# Side-chain changes in a nanobody directed at a PIN domain-containing protein

An exposed loop aspartate marked the site on the target, a PIN domain-containing protein. Around it lay acidic helices, a hydrophobic patch and the edge of a strand. The binder was a 117-residue nanobody, numbered sequentially along its chain.

Target sequence: MAAYTTDAVSLLVYLVDALPQEADQVFAEAEAGETVIKTPSTAIAEVLYSVSRDKDIRGISLTGTPEDARQALVGNGPISVAPVGNAELAEYAQLLDEFSIHDGLIVASHRAQETDAILTTDGVISNAGYKTIWE

Starting nanobody: EVQLVESGGGLVQTGGSLRLSCTASGSILNIYRGGWYRQVPGTQYELVAGIAGERLTYYEDSVKGRFTISRDNAKNTLYLQMNSLKPEDTGMYYCAGINLETAEYSWGQGTQVTVSS

Predicted starting complex, target first:
Amino acid sequence: MAAYTTDAVSLLVYLVDALPQEADQVFAEAEAGETVIKTPSTAIAEVLYSVSRDKDIRGISLTGTPEDARQALVGNGPISVAPVGNAELAEYAQLLDEFSIHDGLIVASHRAQETDAILTTDGVISNAGYKTIWE
Amino acid sequence: EVQLVESGGGLVQTGGSLRLSCTASGSILNIYRGGWYRQVPGTQYELVAGIAGERLTYYEDSVKGRFTISRDNAKNTLYLQMNSLKPEDTGMYYCAGINLETAEYSWGQGTQVTVSS
């Protein structure tokens, strides 16, 4: 079963149904139980914080609470929360010369969880040679 | 096979209201994540409104405050209440939802909404 890592921006875009075609198909497969999307808990926290502050995502207005978003993503949704534990921190420690805190934790999760690709629009991650899916 | 059937379109004057309905037949469509889209023929669909999860709704900015999406899970039906309609809202309106058996979107045939001056 294919597994993917995703970042906070991808989750926000998913919540407002603005994903490009390839990324959207991966989320649809996860909703059907055909793939696994793993997101580090730090990225989930970022999404919930963003929902609490700014409910306009790419020209689309989101109505609801951070708890509604948690339920849509994790509680009743397609996202598996990946830990930020010893294995992830060991990977992260190797990445600090190359990535910011946020990107480093995403790549660390990708490595530690051994996912097949990263759902992200982030050019820094793709330019570093990681397989990414966006469009 | 799951089918989506839209209804409720029609001709209305500027400032008027319409209520669109989208009913899924079959047992496997998850309207839990679904939405309304619109299109002028020959163009791509654009989002109007949708639902993510149970209570999270989202709206394209041009319809926010005028349109309200809702659903009735017992009837497997998605609604779009459209108020304060403008000529710019004219188009073919489609509903879509995720078919959990196929991981594919299911789309309806569309219902025409025409807003006259």

All structures and outcomes came from computational prediction, and none was measured in an assay.

In the starting model, the target's Asp17 was met by nanobody Arg33, Tyr37, Tyr58 and Tyr105. The CDR2 backbone paired with the target strand at Ser61 and Thr63, while CDR3 lay against the helix bearing Asp24. Each design changed the nanobody and was compared with the parent, the best design up to that point.

Design 1. In the variant changing arginine 33 to lysine (CDR1) and tyrosine 105 to tryptophan (CDR3), predicted recognition of the target was poorer. Arg33 had formed salt bridges with target Asp17 and Glu31, whereas lysine kept the first and lost Glu31. Trp105 still hydrogen-bonded to target Asp24 but only rested against Asp17. Lysine's compact amine may span separated carboxylates less well than arginine's broad guanidinium, though either change could have been responsible.

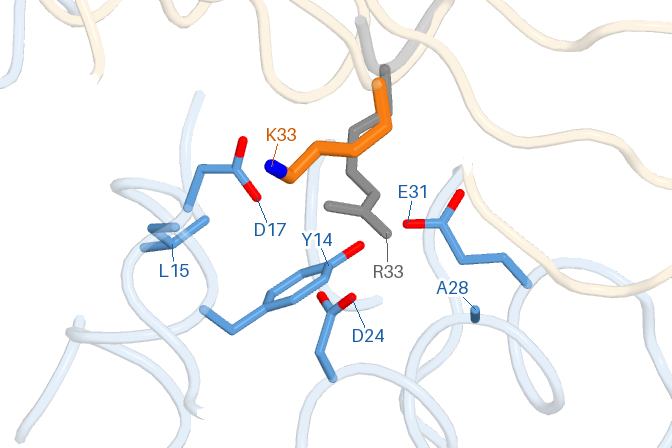
Arginine 33 to lysine near target Tyr14, Asp17 and Glu31, with the old side chain gray, the new one orange and target residues blue. Only one of the repeated predictions is pictured each time, with dashes for its possible hydrogen bonds; the discussion ignores those that don't recur across predictions.

Design 2. Carrying tyrosine 59 to threonine (CDR2) and tyrosine 105 to leucine, the nanobody was predicted to bind about as well as the parent. Residue 59 bonded to target Ser61 through the backbone, which threonine preserved. Leu105 gave up the hydrogen bonds to target Asp17 and Asp24, and nanobody Tyr58 lost touch with target Leu62. Tyrosine's bonds at 105 therefore appeared dispensable.

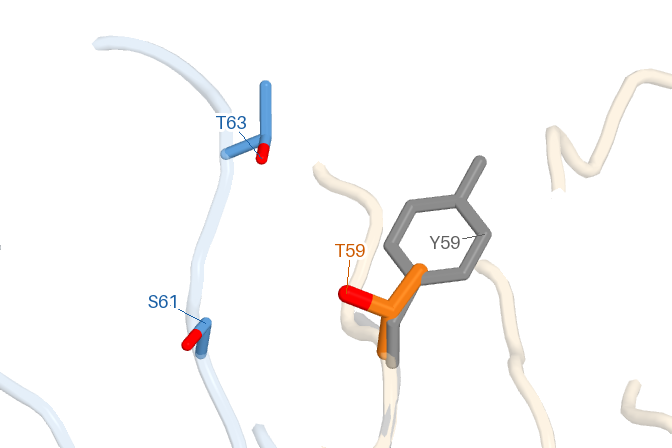
Tyrosine 59 to threonine beside target Ser61 and Thr63.

Design 3. With threonine 57 to aspartate (CDR2) and leucine 100 to phenylalanine (CDR3) installed, the nanobody was expected to be a far inferior binder. Thr57 had paired with the backbone of target Thr63, and Leu100 had lain against target Glu31. The variant could not be placed reliably, so its contacts were unknown. Aspartate favors strand geometry less than threonine and adds negative charge near an acidic target, but the larger ring at 100 was also a possible cause.

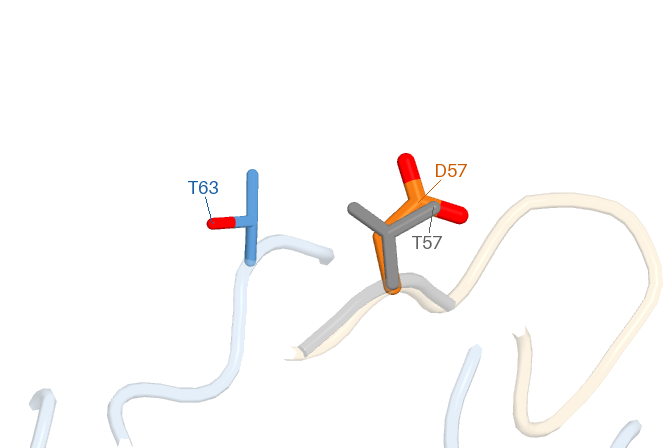
Threonine 57 to aspartate beside target Thr63.

Design 4. Once arginine 33 to lysine and tyrosine 58 to glutamine (CDR2) were introduced, predicted binding became much weaker. No dependable complex emerged. Tyr58 had covered target Leu15, Val16, Asp17, Ile60 and Leu62, a surface that a smaller, neutral amide would probably fill poorly. That loss may have compounded the replacement of Arg33.

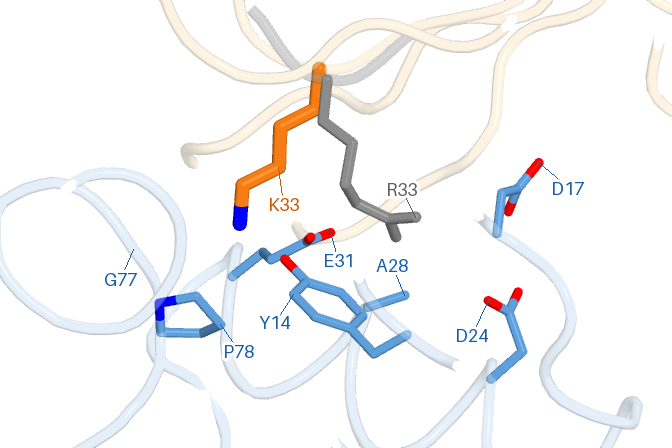
Arginine 33 to lysine, overlaid on the parent's pose, near target Asp17, Asp24 and Glu31.

Design 5. The pairing of tyrosine 32 to isoleucine (CDR1) with tyrosine 59 to tryptophan was probably neutral for predicted binding. Ile32 only grazed target Asn76, against which tyrosine had rested, and Trp59 kept the backbone bond to target Ser61. Nanobody Tyr58 lost its contact with target Leu62, and nanobody Asp61 its backbone bond to target Gly59. Tolerance of both threonine and tryptophan suggested that position 59 worked mainly through its backbone.

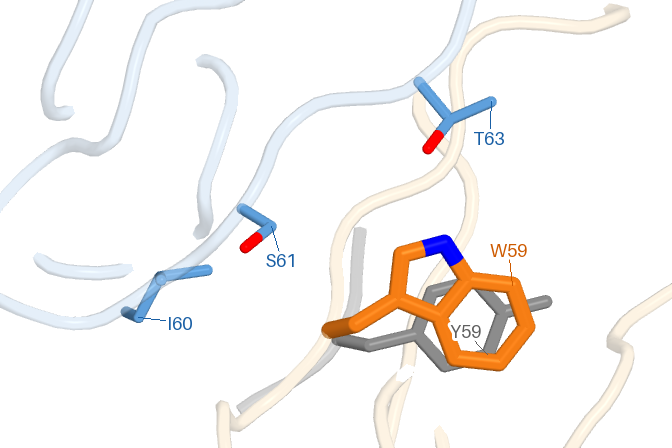
Tyrosine 59 to tryptophan alongside target Ile60, Ser61 and Thr63.

Design 6. In the variant changing tyrosine 58 to lysine and tyrosine 105 to arginine, predicted recognition was far better. Lys58 covered less surface than the ring had, but it lay along target Val16 and Ile60 and hydrogen-bonded to the backbone of Leu15. Arg105 replaced neutral hydrogen bonds with salt bridges to target Asp17 and Asp24. Nanobody Tyr32 shifted from target Asn76 to Glu31, and nanobody Glu60 met target Ile60. Added positive charge plausibly suited the acidic surface, although the two contributions were not separated. This design became the parent.

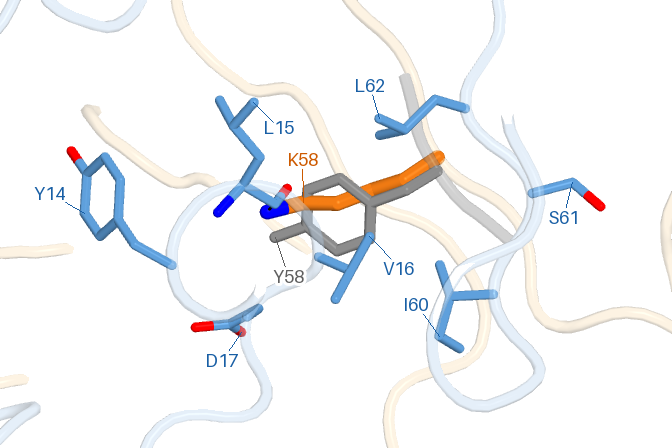
Tyrosine 58 to lysine among target Leu15, Val16, Asp17 and Ile60.

Design 7. Carrying arginine 33 to isoleucine and alanine 52 to phenylalanine (CDR2), the nanobody was predicted to bind far worse than the parent. The binding arrangement was left uncertain. In the parent, Arg33 bridged target Asp17, Asp24 and Glu31, which isoleucine could not do. Ala52 had only brushed target Ala72, and a phenyl ring there may have added crowding.

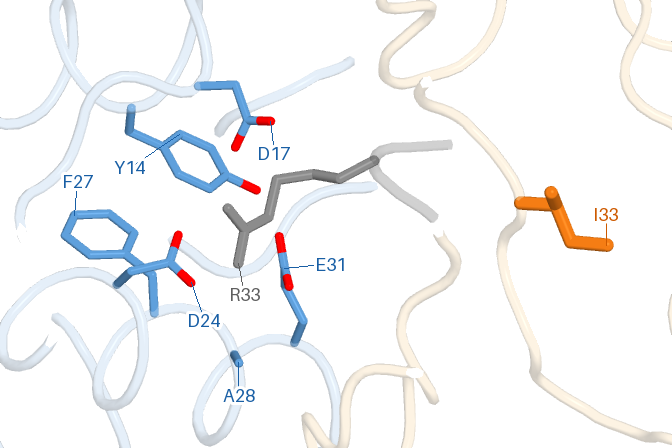
Arginine 33 to isoleucine, overlaid on the parent's pose, near target Tyr14, Asp17, Asp24 and Glu31.

Design 8. With tyrosine 59 to tryptophan and isoleucine 98 to aspartate (CDR3) installed, the nanobody was expected to be a markedly inferior binder. Modelling gave no trustworthy pose. Because Trp59 had been tolerated in design 5, albeit in a different parent, suspicion fell on Asp98. It replaced a nonpolar contact on target Ala28 with a carboxylate facing an acidic helix.

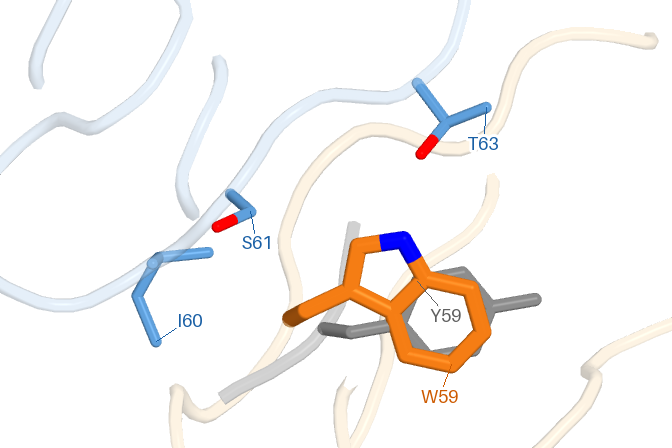
Tyrosine 59 to tryptophan, overlaid on the parent's pose, beside target Ile60, Ser61 and Thr63.

Design 9. Once arginine 33 to phenylalanine and arginine 55 to lysine (CDR2) were introduced, computed binding became far weaker. The complex could not be modelled with confidence. Phenylalanine might have mimicked arginine's packing on target Tyr14, but not its salt bridges. Arg55 had lain against target Asp68, and lysine conserved its charge, making position 33 the likelier cause.

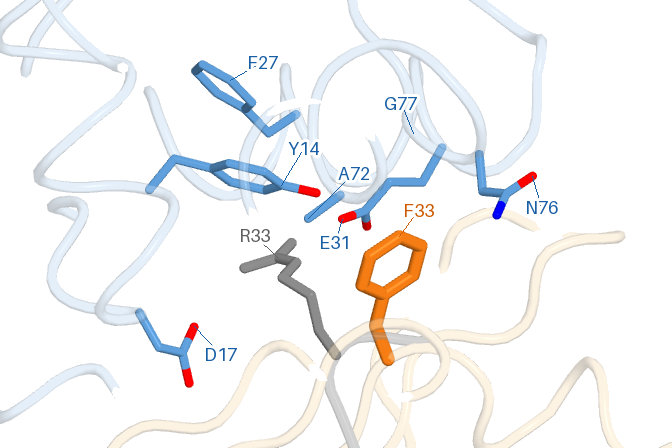
Arginine 33 to phenylalanine, overlaid on the parent's pose, near target Tyr14, Asp17 and Glu31.

Design 10. The pairing of tyrosine 32 to histidine with leucine 100 to methionine probably made a better binder, according to the prediction. His32 stayed against target Glu31 but lacked tyrosine's hydrogen bond to the backbone of target Ala72. Met100 only skimmed target Glu31 and Ala32, where leucine had packed on Glu31. These lighter contacts did not explain the gain. Both changes were carried forward as the new parent.

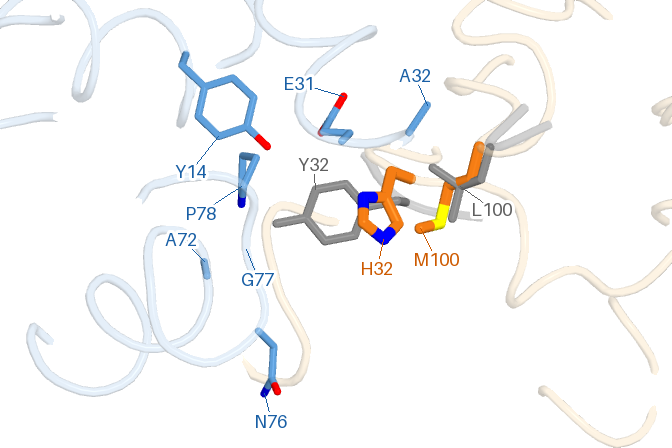
Tyrosine 32 to histidine and leucine 100 to methionine near target Glu31, Ala32 and Ala72.

Design 11. In the variant changing leucine 56 to phenylalanine (CDR2) and alanine 103 to glycine (CDR3), predicted recognition was much poorer. Leu56 had sat among target Leu62, Gly64, Asp68 and Ala69, and the ring additionally reached Leu15 and Val51. Nanobody Thr57 gained hydrogen bonds to target Thr63 and Gly64, while nanobody Glu60 left target Ile60. Gly103 lost alanine's backbone bond to target Gln25 and its packing on Glu29, possibly because the loop grew more flexible.

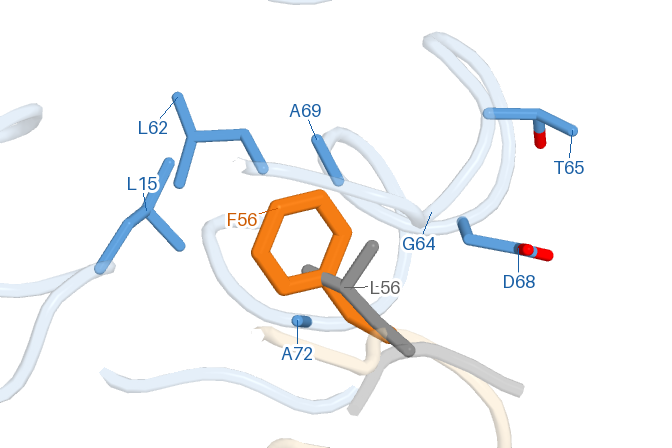
Leucine 56 to phenylalanine among target Leu15, Leu62, Asp68 and Ala69.

Design 12. Carrying leucine 56 to phenylalanine and glutamate 101 to serine (CDR3), the nanobody was predicted to bind worse than the parent. Phe56 and nanobody Thr57 gained the same contacts as in design 11, and nanobody Glu60 again left target Ile60. Residue 101 was marginal to target Glu34 both before and after. This pointed toward the ring, which may have shifted CDR2 in making room for itself.

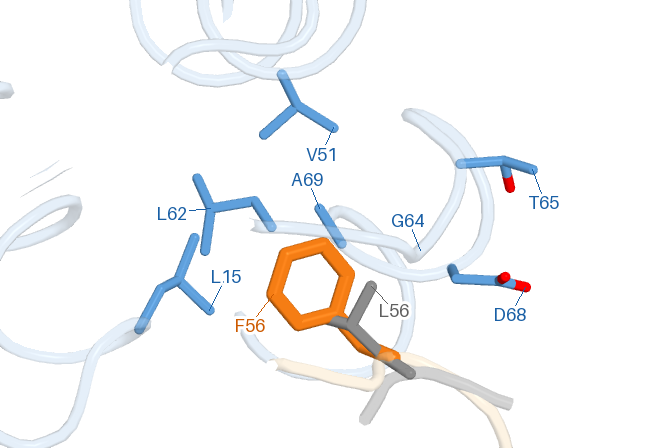
Leucine 56 to phenylalanine near target Leu15, Val51, Leu62 and Ala69.

Design 13. With leucine 56 to phenylalanine and isoleucine 98 to proline installed, the nanobody was expected to be an inferior binder. The ring again reached target Leu15 and Val51, and Pro98 retained the contact with target Ala28. Nanobody Asn30 and His32 gained hydrogen bonds, but contacts with target Gln25, Gly59 and Ile60 were lost. Phe56 was never tested alone, yet its recurrence suggested that filling more of this pocket did not help.

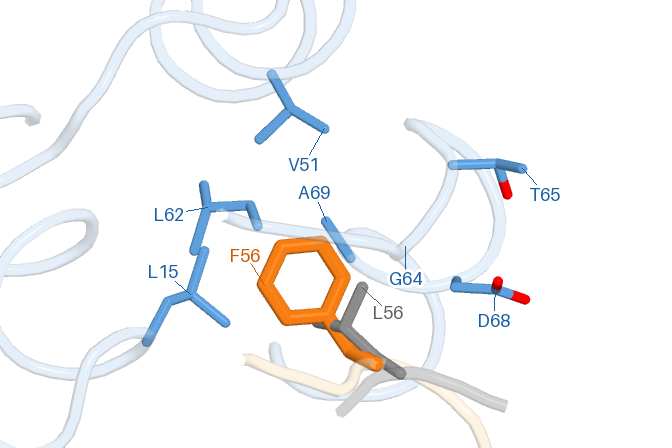
Leucine 56 to phenylalanine with target Val51, Leu62, Gly64 and Asp68.

Design 14. Once alanine 52 to valine and arginine 55 to serine were introduced, predicted binding became weaker. Val52 pressed on target Leu15 and Ala72, which alanine had scarcely reached, and nanobody His32 gained hydrogen bonds to target Tyr14 and Ala72. Ser55 still touched target Asp68 but offered it no opposing charge. Lost attraction or crowding at 52 may have outweighed the added contacts.

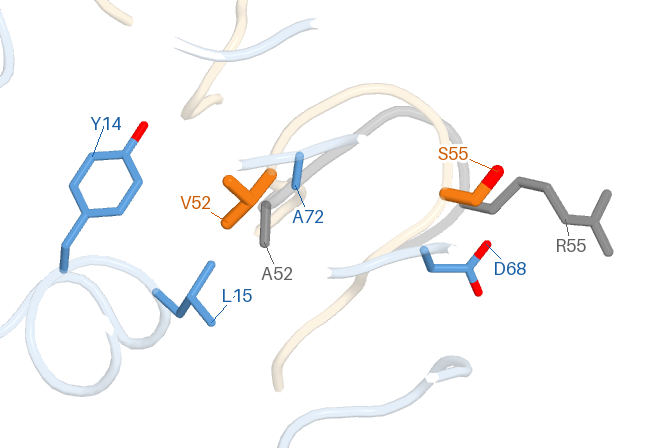
Alanine 52 to valine and arginine 55 to serine near target Leu15, Asp68 and Ala72.

Design 15. The pairing of glycine 53 to proline (CDR2) with leucine 56 to isoleucine probably made a far worse binder, as modelled. Ile56 kept target Asp68 and Ala69 but lost Leu62 and Gly64, and Pro53 lost glycine's faint contact with target Ala72. Nanobody Glu54 now met target Gln71 and Asn76. Proline's rigidity and isoleucine's branching near the backbone may together have reshaped the loop.

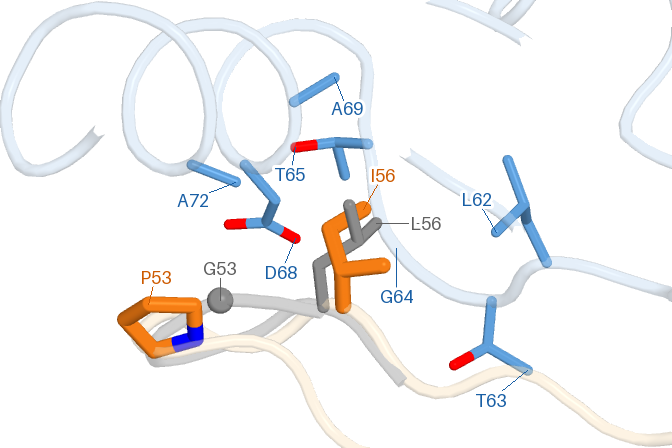
Leucine 56 to isoleucine and glycine 53 to proline near target Leu62, Asp68, Ala69 and Ala72.

Design 16. In the variant changing alanine 52 to tryptophan and leucine 56 to tryptophan, predicted recognition was far poorer. Trp52 spread over target Tyr14, Leu15 and Asp17. Trp56 kept leucine's contacts, added target Leu15, Val51 and Ala72, and hydrogen-bonded to the Leu15 backbone. Nanobody Thr57 and Tyr59 also gained contacts with target Thr63. The larger interface did not account for the decline, although two indoles may have strained the fit.

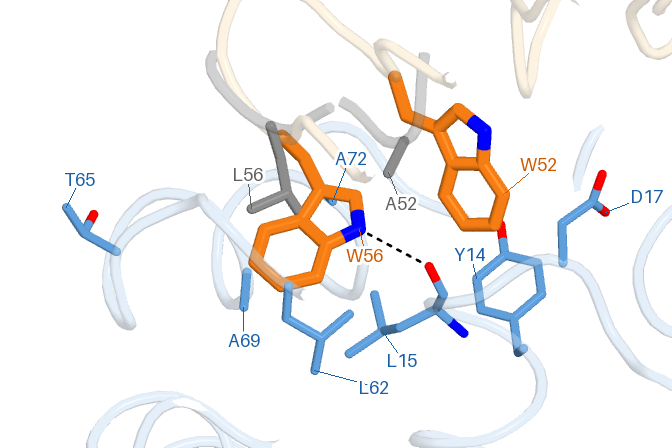
Leucine 56 to tryptophan and alanine 52 to tryptophan near target Tyr14, Leu15, Asp17 and Leu62.

Design 10 was the best overall, with a confidently modelled interface and predicted binding far better than at the start. It carried His32, Lys58, Met100 and Arg105.

Final nanobody: EVQLVESGGGLVQTGGSLRLSCTASGSILNIHRGGWYRQVPGTQYELVAGIAGERLTKYEDSVKGRFTISRDNAKNTLYLQMNSLKPEDTGMYYCAGINMETAERSWGQGTQVTVSS

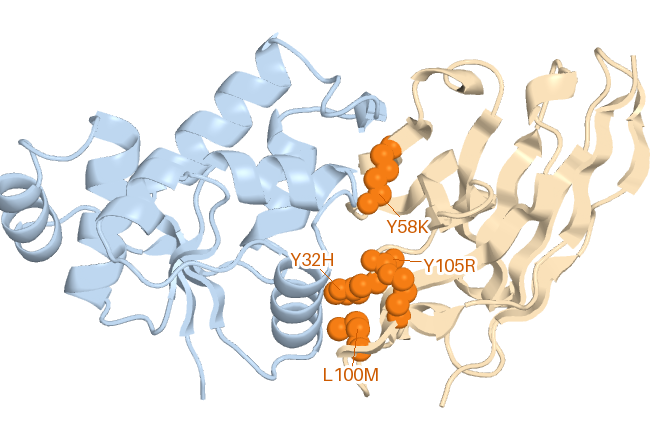
The final complex, with the target pale blue, the nanobody pale orange and side chains differing from the start as orange spheres.

For this target, the predictions favored positive charge around Asp17, Asp24 and Glu31. Nanobody Arg33 engaged all three and Arg105 the two aspartates, while Lys58 combined nonpolar packing with a bond to the target's Leu15 backbone. Nanobody residues 57 and 59 supplied backbone pairing with the target strand, and 59 tolerated quite different side chains. The favored CDR2 kept small residues at 52 and 53, arginine at 55 and leucine in the pocket at 56. The favored CDR3 kept nonpolar Ile98 and Ala103 against the helix, and His32 with Met100 was preferred for reasons the contacts left unclear.

The predictions argued against replacing Arg33, introducing aspartate at 57 or 98, and enlarging 52 or 56, even where bulk added contacts. Because changes always came in pairs, these preferences for individual positions remained inferences.